# A minibinder against a putative Flavobacteriales endonuclease

A phenylalanine set among the charged side chains of a helix marks this site on a putative endonuclease from Flavobacteriales. The binder is a helical protein of 77 residues. Every structure and outcome below is computed, and none comes from a measurement.

Target sequence (possibly one domain of the protein): MKNYYVYIIKCSDKSYYVGITNNIERRIFEHQEGIDPYSYTFKRRPIELMFKKEFINVDQAIQFEKQLKGWSRKKKEAIINNQWDKLSELSKNNQDSSTGSE

Starting binder: SPEEERRRFYALLKILVRGIQRLHEELVRRGLPQEEIMRRLYAKLEEVNREIDRRVPNPELVKNGKEIALVLVRKMQ

Predicted structure:
């Protein structure tokens, strides 16, 4: 049984990158060490893991990743700060925006 | 502990990966042809793989480390 992670990293330019992986420690290492020079994060190192959420169901992980990529910066910051209750209010007042992903 | 084992592993892998990256930078700076650069990087990868085999007891971590190092070298082509 494989667990899946949807995560947010904060890049050096203050942008957020949303990703999905079945091995969060390996994926963070890959981002930090610049294994893929074509990734969004390569030029934006150092990076910092700001949020991760574990899923047993891969379809739920994929759905959450897609939602998170579409969220505004304020929404992403809300869940980074564990303020899930603010999401309803932020949806009424702001348009969502993407920041980056792999 | 499994967590400490993974921490030691990623500390080692960081050193090995940076060694490959520094070699690549040196070979590019020297102006070697791409074919020769890649030949030397794959030789370095074999050294890295042997070091992983020697120092890492957990076979899943061995597999992960070798895959990461291979991807790194392939992306330098």
């Amino acid at each position: 049984m494989k667990n899946y992670y949807v995560y947010i990293i904060k890049c050096s330019d203050k942008s957020y990158y949303v990703g999905i992986t079945n091995n969060i420690e390996r994926r963070i290492f890959e981002h930090q060490e610049g294994i893929d020079p074509y990734s969004y994060t390569f030029k934006r190192r150092p990076i910092e893991l700001m949020f991760k959420k574990e899923f047993i169901n891969v379809d739920q992980a994929i759905q959450f990743e897609k939602q998170l990529k579409g969220w505004s910066r304020k929404k992403k910051e809300a869940i980074i700060n564990n303020q899930w209750d603010k999401l309803s209010e932020l949806s009424k007042n702001n348009q969502d925006s993407s920041t980056g992903s792999e | 502990s499994p967590e400490e084992e993974r921490r030691r592993f990623y500390a080692l892998l960081k050193i090995l990966v940076r060694g490959i990256q520094r070699l690549h930078e040196e070979l590019v700076r020297r102006g070697l042809p791409q074919e020769e650069i890649m030949r030397r990087l794959y030789a370095k990868l074999e050294e890295v793989n042997r070091e992983i085999d020697r120092r890492v007891p957990n076979p899943e971590l061995v597999k992960n480390g070798k895959e990461i190092a291979l991807v790194l070298v392939r992306k330098m082509q």

The target's phenylalanine, F29, shares its helical surface with E25, R26, E30, Q32 and E33. Loops supply N23 and the stretch from G34 to Y38. The binder meets this site with helices 1 and 3. Every edit is to the binder, and each variant is built on and compared with the incumbent, the best design up to that point.

## 1. L13->F + K14->N + R18->Q + V71->A

In helix 1, L13 and K14 lie against target F29, K14 also touches E33, and R18 forms a salt bridge with E33. In helix 3, V71 rests on target I35.

With these edits on the binder, predicted binding is down versus the incumbent. The variant cannot be placed reliably, so its contacts are unknown. Removing positive charge near E33 and altering the packing around F29 and I35 could each contribute.

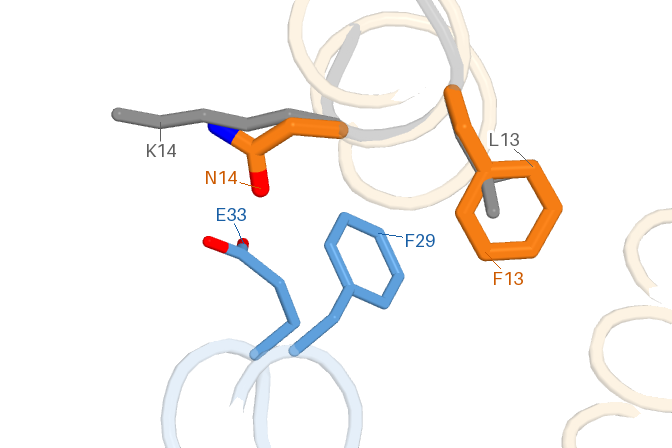
K14->N and L13->F near target F29 and E33, overlaid on the incumbent's pose, with old side chains gray, new ones orange and target residues blue. These views use one predicted model apiece and draw its polar contacts as dashes; the discussion ignores those that don't recur across predictions.

## 2. V71->T

This edit puts a hydroxyl in place of one methyl of the helix 3 valine that touches target I35.

The variant is predicted to associate about as readily as the incumbent, which stays. T71 still contacts I35, probably because threonine keeps valine's size and branched shape.

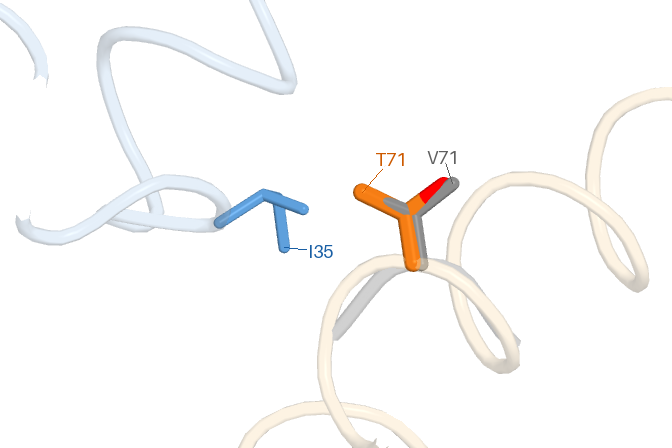
V71->T beside target I35.

## 3. Y10->R + K14->E + R18->E

Binder Y10 lies across target E25, R26 and F29 and hydrogen-bonds to the R26 backbone. K14 touches F29 and E33, and R18 pairs with E33.

Predicted affinity is greatly diminished, and no dependable pose emerges. The new glutamates would probably repel E33, while arginine at 10 gives up a broad aromatic surface. These effects cannot be separated here.

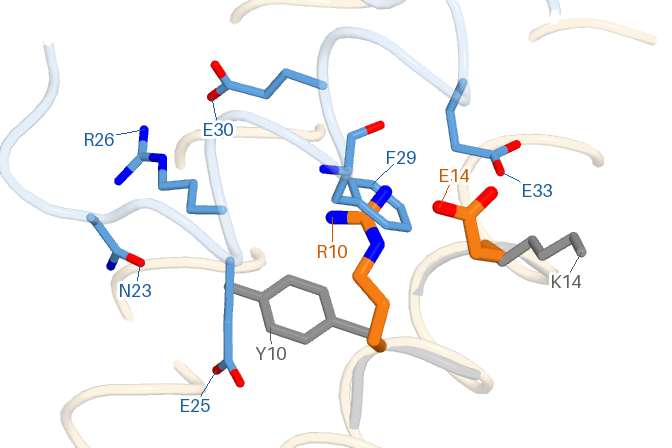
Y10->R and K14->E, overlaid on the incumbent's pose, near target E25, R26, F29 and E33.

## 4. L13->I + Q21->R + N64->Q + K75->Q

In helix 1, L13 touches target F29 and Q21 hydrogen-bonds to the E33 backbone. In helix 3, N64 rests on and hydrogen-bonds to target R26, while K75 lies along D36 and P37 and forms a salt bridge with D36.

Predicted binding is far down against the incumbent, and the binder's placement is uncertain. Glutamine at 75 cannot form a salt bridge, and isoleucine branches closer to the backbone than leucine, but no single edit can be blamed.

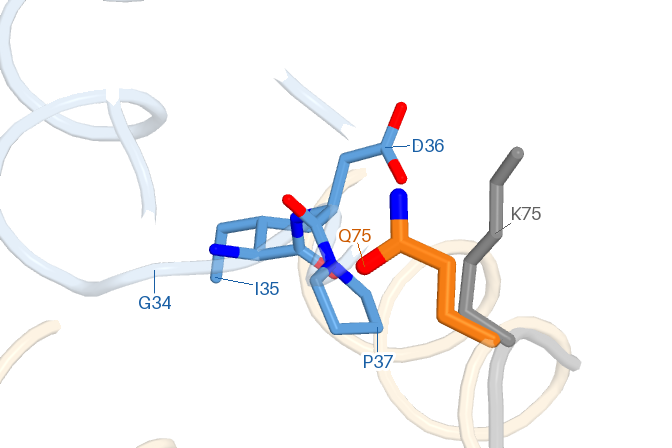
K75->Q, overlaid on the incumbent's pose, near target G34, I35, D36 and P37.

## 5. R6->K + V17->Q + E67->I + I68->M

Binder R6 in helix 1 and E67 in helix 3 form salt bridges with target E25 and R26, respectively. V17 touches F29 and I35, and I68 nestles among R26, F29, E30 and I35.

This variant is expected to associate less readily than the incumbent, and it has no trustworthy pose. Plausible costs include a polar amide on the hydrophobic patch and the loss of an acidic partner for R26.

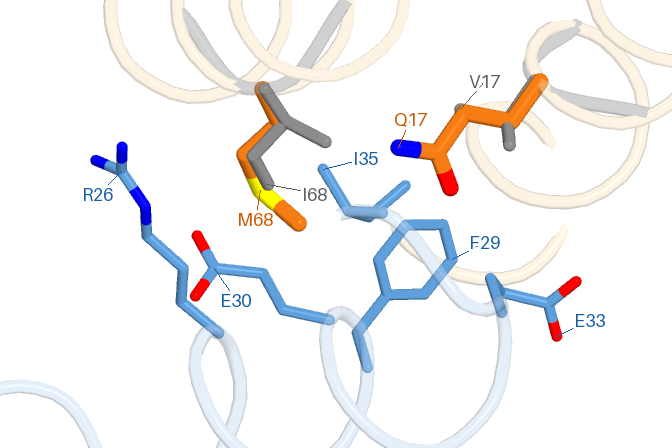
I68->M and V17->Q, overlaid on the incumbent's pose, near target R26, F29, E30, E33 and I35.

## 6. I68->R

Only the helix 3 isoleucine changes, where it meets target R26, F29, E30 and I35.

Computed affinity is sharply diminished, with no reliable pose. Although target E30 offers a possible partner, arginine would bring a long, positively charged side chain up to F29, I35 and the like-charged R26. The position appears to suit compact hydrophobic packing.

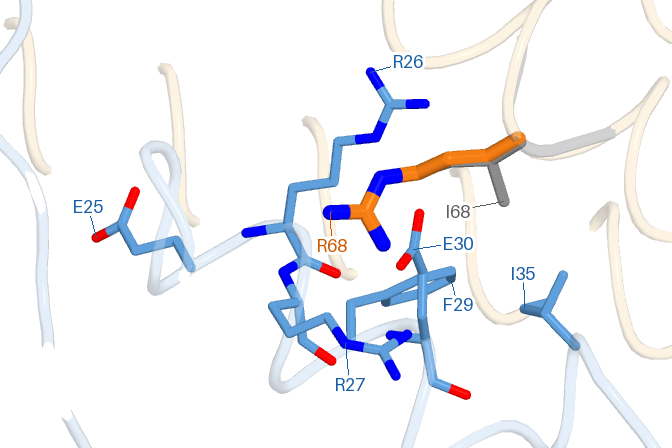
I68->R, overlaid on the incumbent's pose, among target R26, F29, E30 and I35.

## 7. E25->A + E60->D + N64->E

The binder's own E25 (helix 1) and E60 (helix 3) make no steady contact with the target. N64 rests on target R26 and hydrogen-bonds to it.

Predicted binding is up, and this variant becomes the incumbent with all three edits. E64 still lies against R26 but hydrogen-bonds to target N23. A25 and D60 remain without steady contacts, and binder I68 loses touch with E30. Negative charge near R26 is a plausible benefit, though the edit at 64 is not isolated.

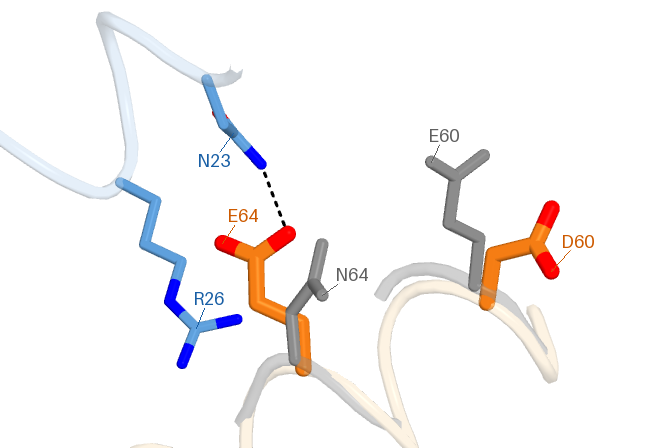
N64->E and E60->D, with target N23 and R26.

## 8. E64->S + E67->A + I68->H

All three positions are in helix 3. E64 contacts target N23 and R26, E67 forms a salt bridge with R26, and I68 touches R26, F29 and I35.

The variant is predicted to associate much less readily than the incumbent, and its pose is unresolved. Both acids beside R26 are gone and a polar ring replaces the isoleucine, so charge pairing and packing probably suffer together.

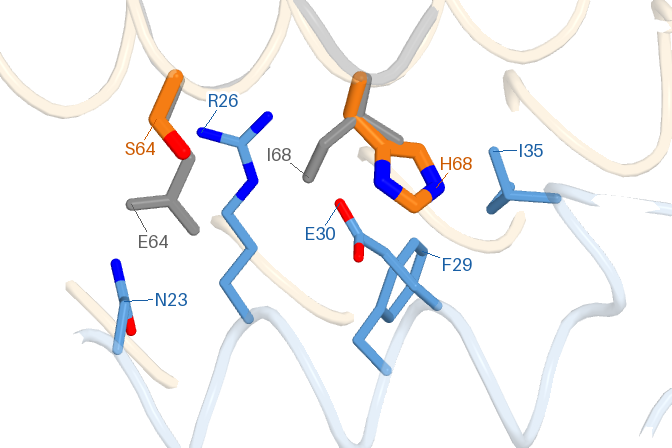
I68->H and E64->S, overlaid on the incumbent's pose, near target N23, R26, F29 and I35.

## 9. L13->I + K14->N + Q21->N + E67->Q

In this incumbent, L13 touches target F29, K14 touches E33, Q21 hydrogen-bonds to the E33 backbone, and E67 pairs with R26.

Predicted affinity is heavily diminished, leaving no credible pose to inspect. Neutral amides at 14 and 67 remove charges that complement the target, and the shorter N21 may not reach its partner. The change of shape at 13 could also matter.

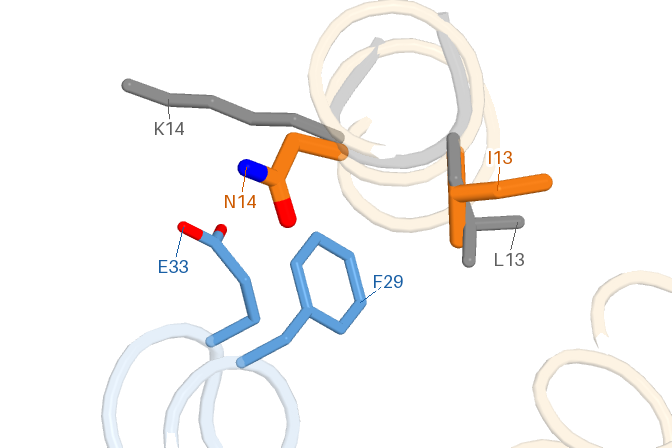
K14->N and L13->I, overlaid on the incumbent's pose, near target F29 and E33.

## 10. Q21->M

Methionine replaces the helix 1 glutamine that hydrogen-bonds to the backbone of target E33.

With this edit on the binder, predicted binding is far up, and the variant becomes the incumbent. M21 only grazes E33, and the hydrogen bond is gone. The contacts do not explain the gain, though they suggest that this bond is dispensable.

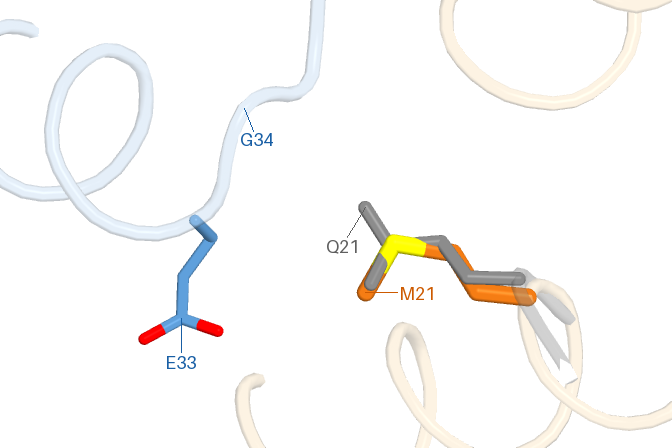
Q21->M near target E33 and G34.

## 11. L13->Y

The helix 1 leucine that lies against target F29 becomes a tyrosine.

This variant is expected to associate far less readily than the incumbent, and it cannot be positioned with confidence. Aromatic rings can pack well together, but the space between F29 and the binder may be too tight for a larger, rigid side chain with a polar tip.

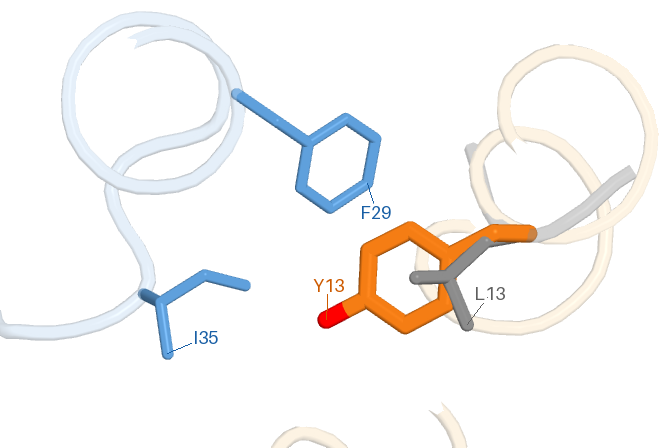
L13->Y, overlaid on the incumbent's pose, near target F29 and I35.

## 12. L13->F + M21->R + K75->R

L13 touches target F29, and M21 grazes E33. K75 now runs along D36, P37 and Y38, keeping its salt bridge with D36.

Predicted affinity is greatly diminished, and the pose is uncertain. A ring at 13 may again crowd F29. However, arginine at 21 also appeared in the much poorer variant 4, and R75 keeps the charge but changes the shape, so the cause stays open.

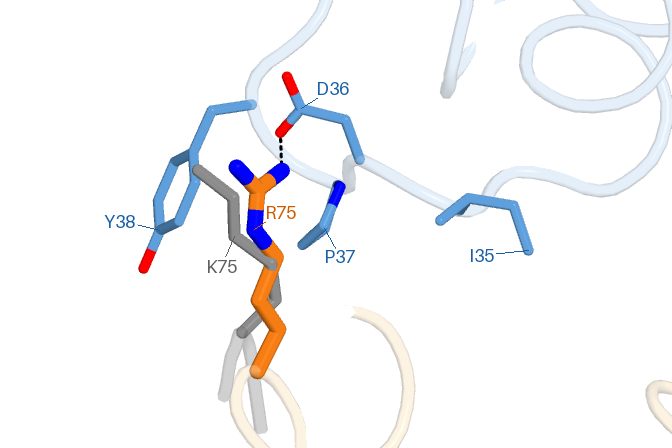
K75->R beside target I35, D36, P37 and Y38.

## 13. R18->M

This edit exchanges the helix 1 arginine that forms a salt bridge with target E33 for a long, uncharged side chain.

Predicted binding is down versus the incumbent. M18 makes no steady contact with the target. Because the edit stands alone, it gives good grounds to infer that pairing with E33 is useful and that length cannot substitute for charge.

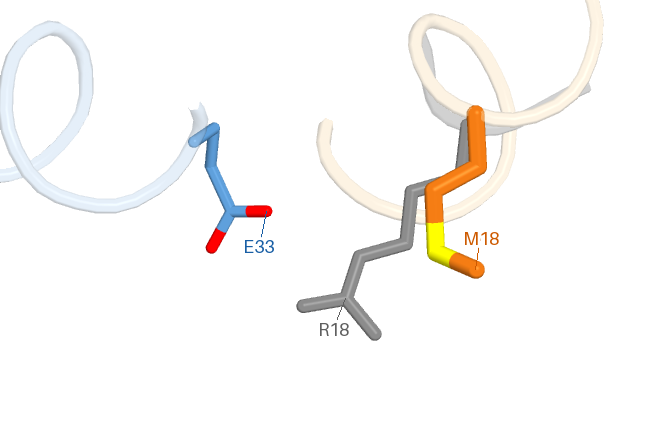
R18->M near target E33.

## 14. K14->L + V71->Y + K75->V

K14 touches target F29 and E33, V71 rests on I35, and K75 lies along D36, P37 and Y38 while pairing with D36.

The variant is predicted to associate much less readily than the incumbent, with no dependable placement. Hydrophobic replacements remove positive charge near both E33 and D36, and tyrosine may be too bulky beside I35.

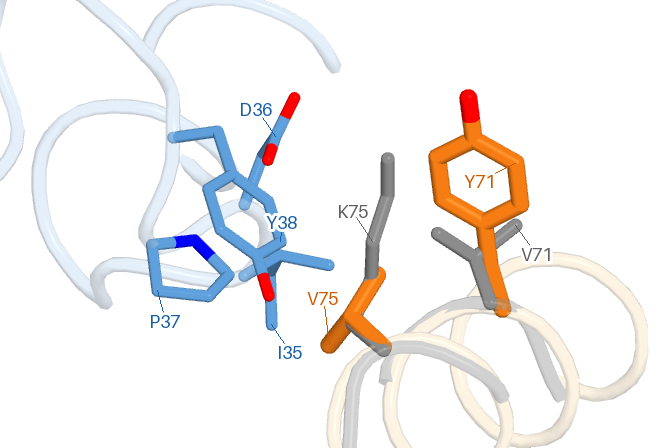
K75->V and V71->Y, overlaid on the incumbent's pose, near target I35, D36, P37 and Y38.

## 15. R7->A + K14->R + M21->Q + V71->T

In helix 1, R7 has no steady target contact, K14 touches F29 and E33, and M21 grazes E33. In helix 3, V71 touches I35.

Predicted affinity is improved, and all four edits pass into the new incumbent. R14 keeps the lysine's contacts and adds a salt bridge with E33. Q21 regains its backbone hydrogen bond, T71 touches I35, and A7 has no steady contact.

The added salt bridge is an attractive explanation, but K14->R is not tested alone. V71->T was neutral earlier, and M21->Q reverses a large predicted gain, so the value of each edit may depend on the others.

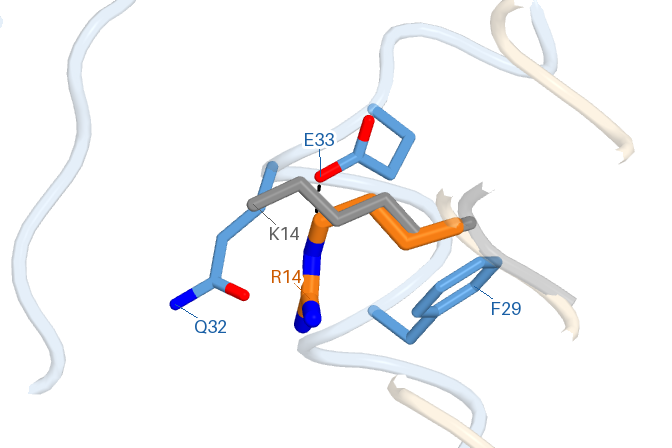
K14->R beside target F29, Q32 and E33.

## 16. E64->D

This edit shortens the helix 3 glutamate that hydrogen-bonds to target N23 and rests on R26.

Predicted binding is about flat, so the incumbent keeps E64. D64 forms a salt bridge with R26 and no longer bonds to N23. One polar interaction seems to compensate for the other.

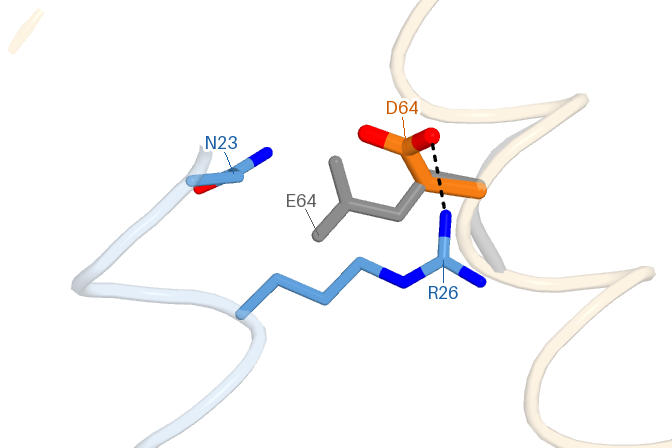
E64->D beside target N23 and R26.

## The best design

Variant 15 is the best overall. Its predicted binding is far better than that of the starting binder, and its interface is modelled with confidence. It differs from the start by R7->A + K14->R + E25->A + E60->D + N64->E + V71->T.

Final binder: SPEEERARFYALLRILVRGIQRLHAELVRRGLPQEEIMRRLYAKLEEVNREIDRRVPNPDLVKEGKEIALTLVRKMQ

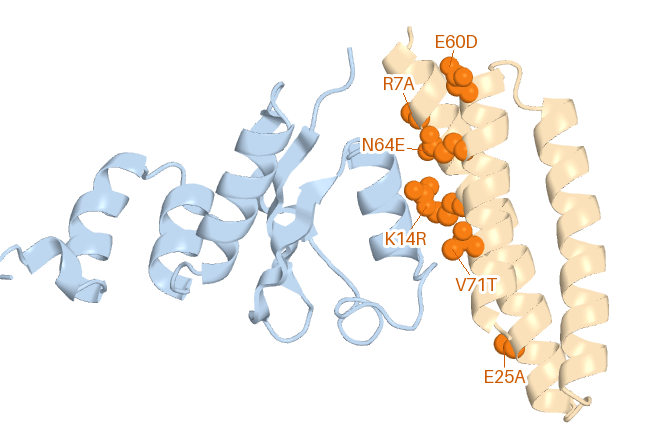
The whole final complex, with the target pale blue, the binder pale orange and side chains that differ from the start as orange spheres.

## What this target wants from a binder

The predictions favor a closely fitted hydrophobic center over target F29 and I35, formed by binder Y10, L13, V17, I68 and L72. Leucine at 13 and isoleucine at 68 have the most direct support, since tyrosine and arginine, respectively, are very costly on their own. Valine and threonine both suit position 71. Y10 and V17 change only alongside other edits, and L72 is untested.

Around that center, the predictions favor complementary charge: binder R6 for target E25, R14 and R18 for E33, K75 for D36, and E67 for R26. Of these pairings, only that of R18 is tested alone. Position 64 accepts either glutamate or aspartate near N23 and R26. Glutamine and methionine both appear at 21 in improved designs, so its hydrogen bond seems optional.

The changes to avoid, on these predictions, are aromatic bulk at 13, positive charge at 68, and the removal or reversal of the charges facing target R26, E33 and D36.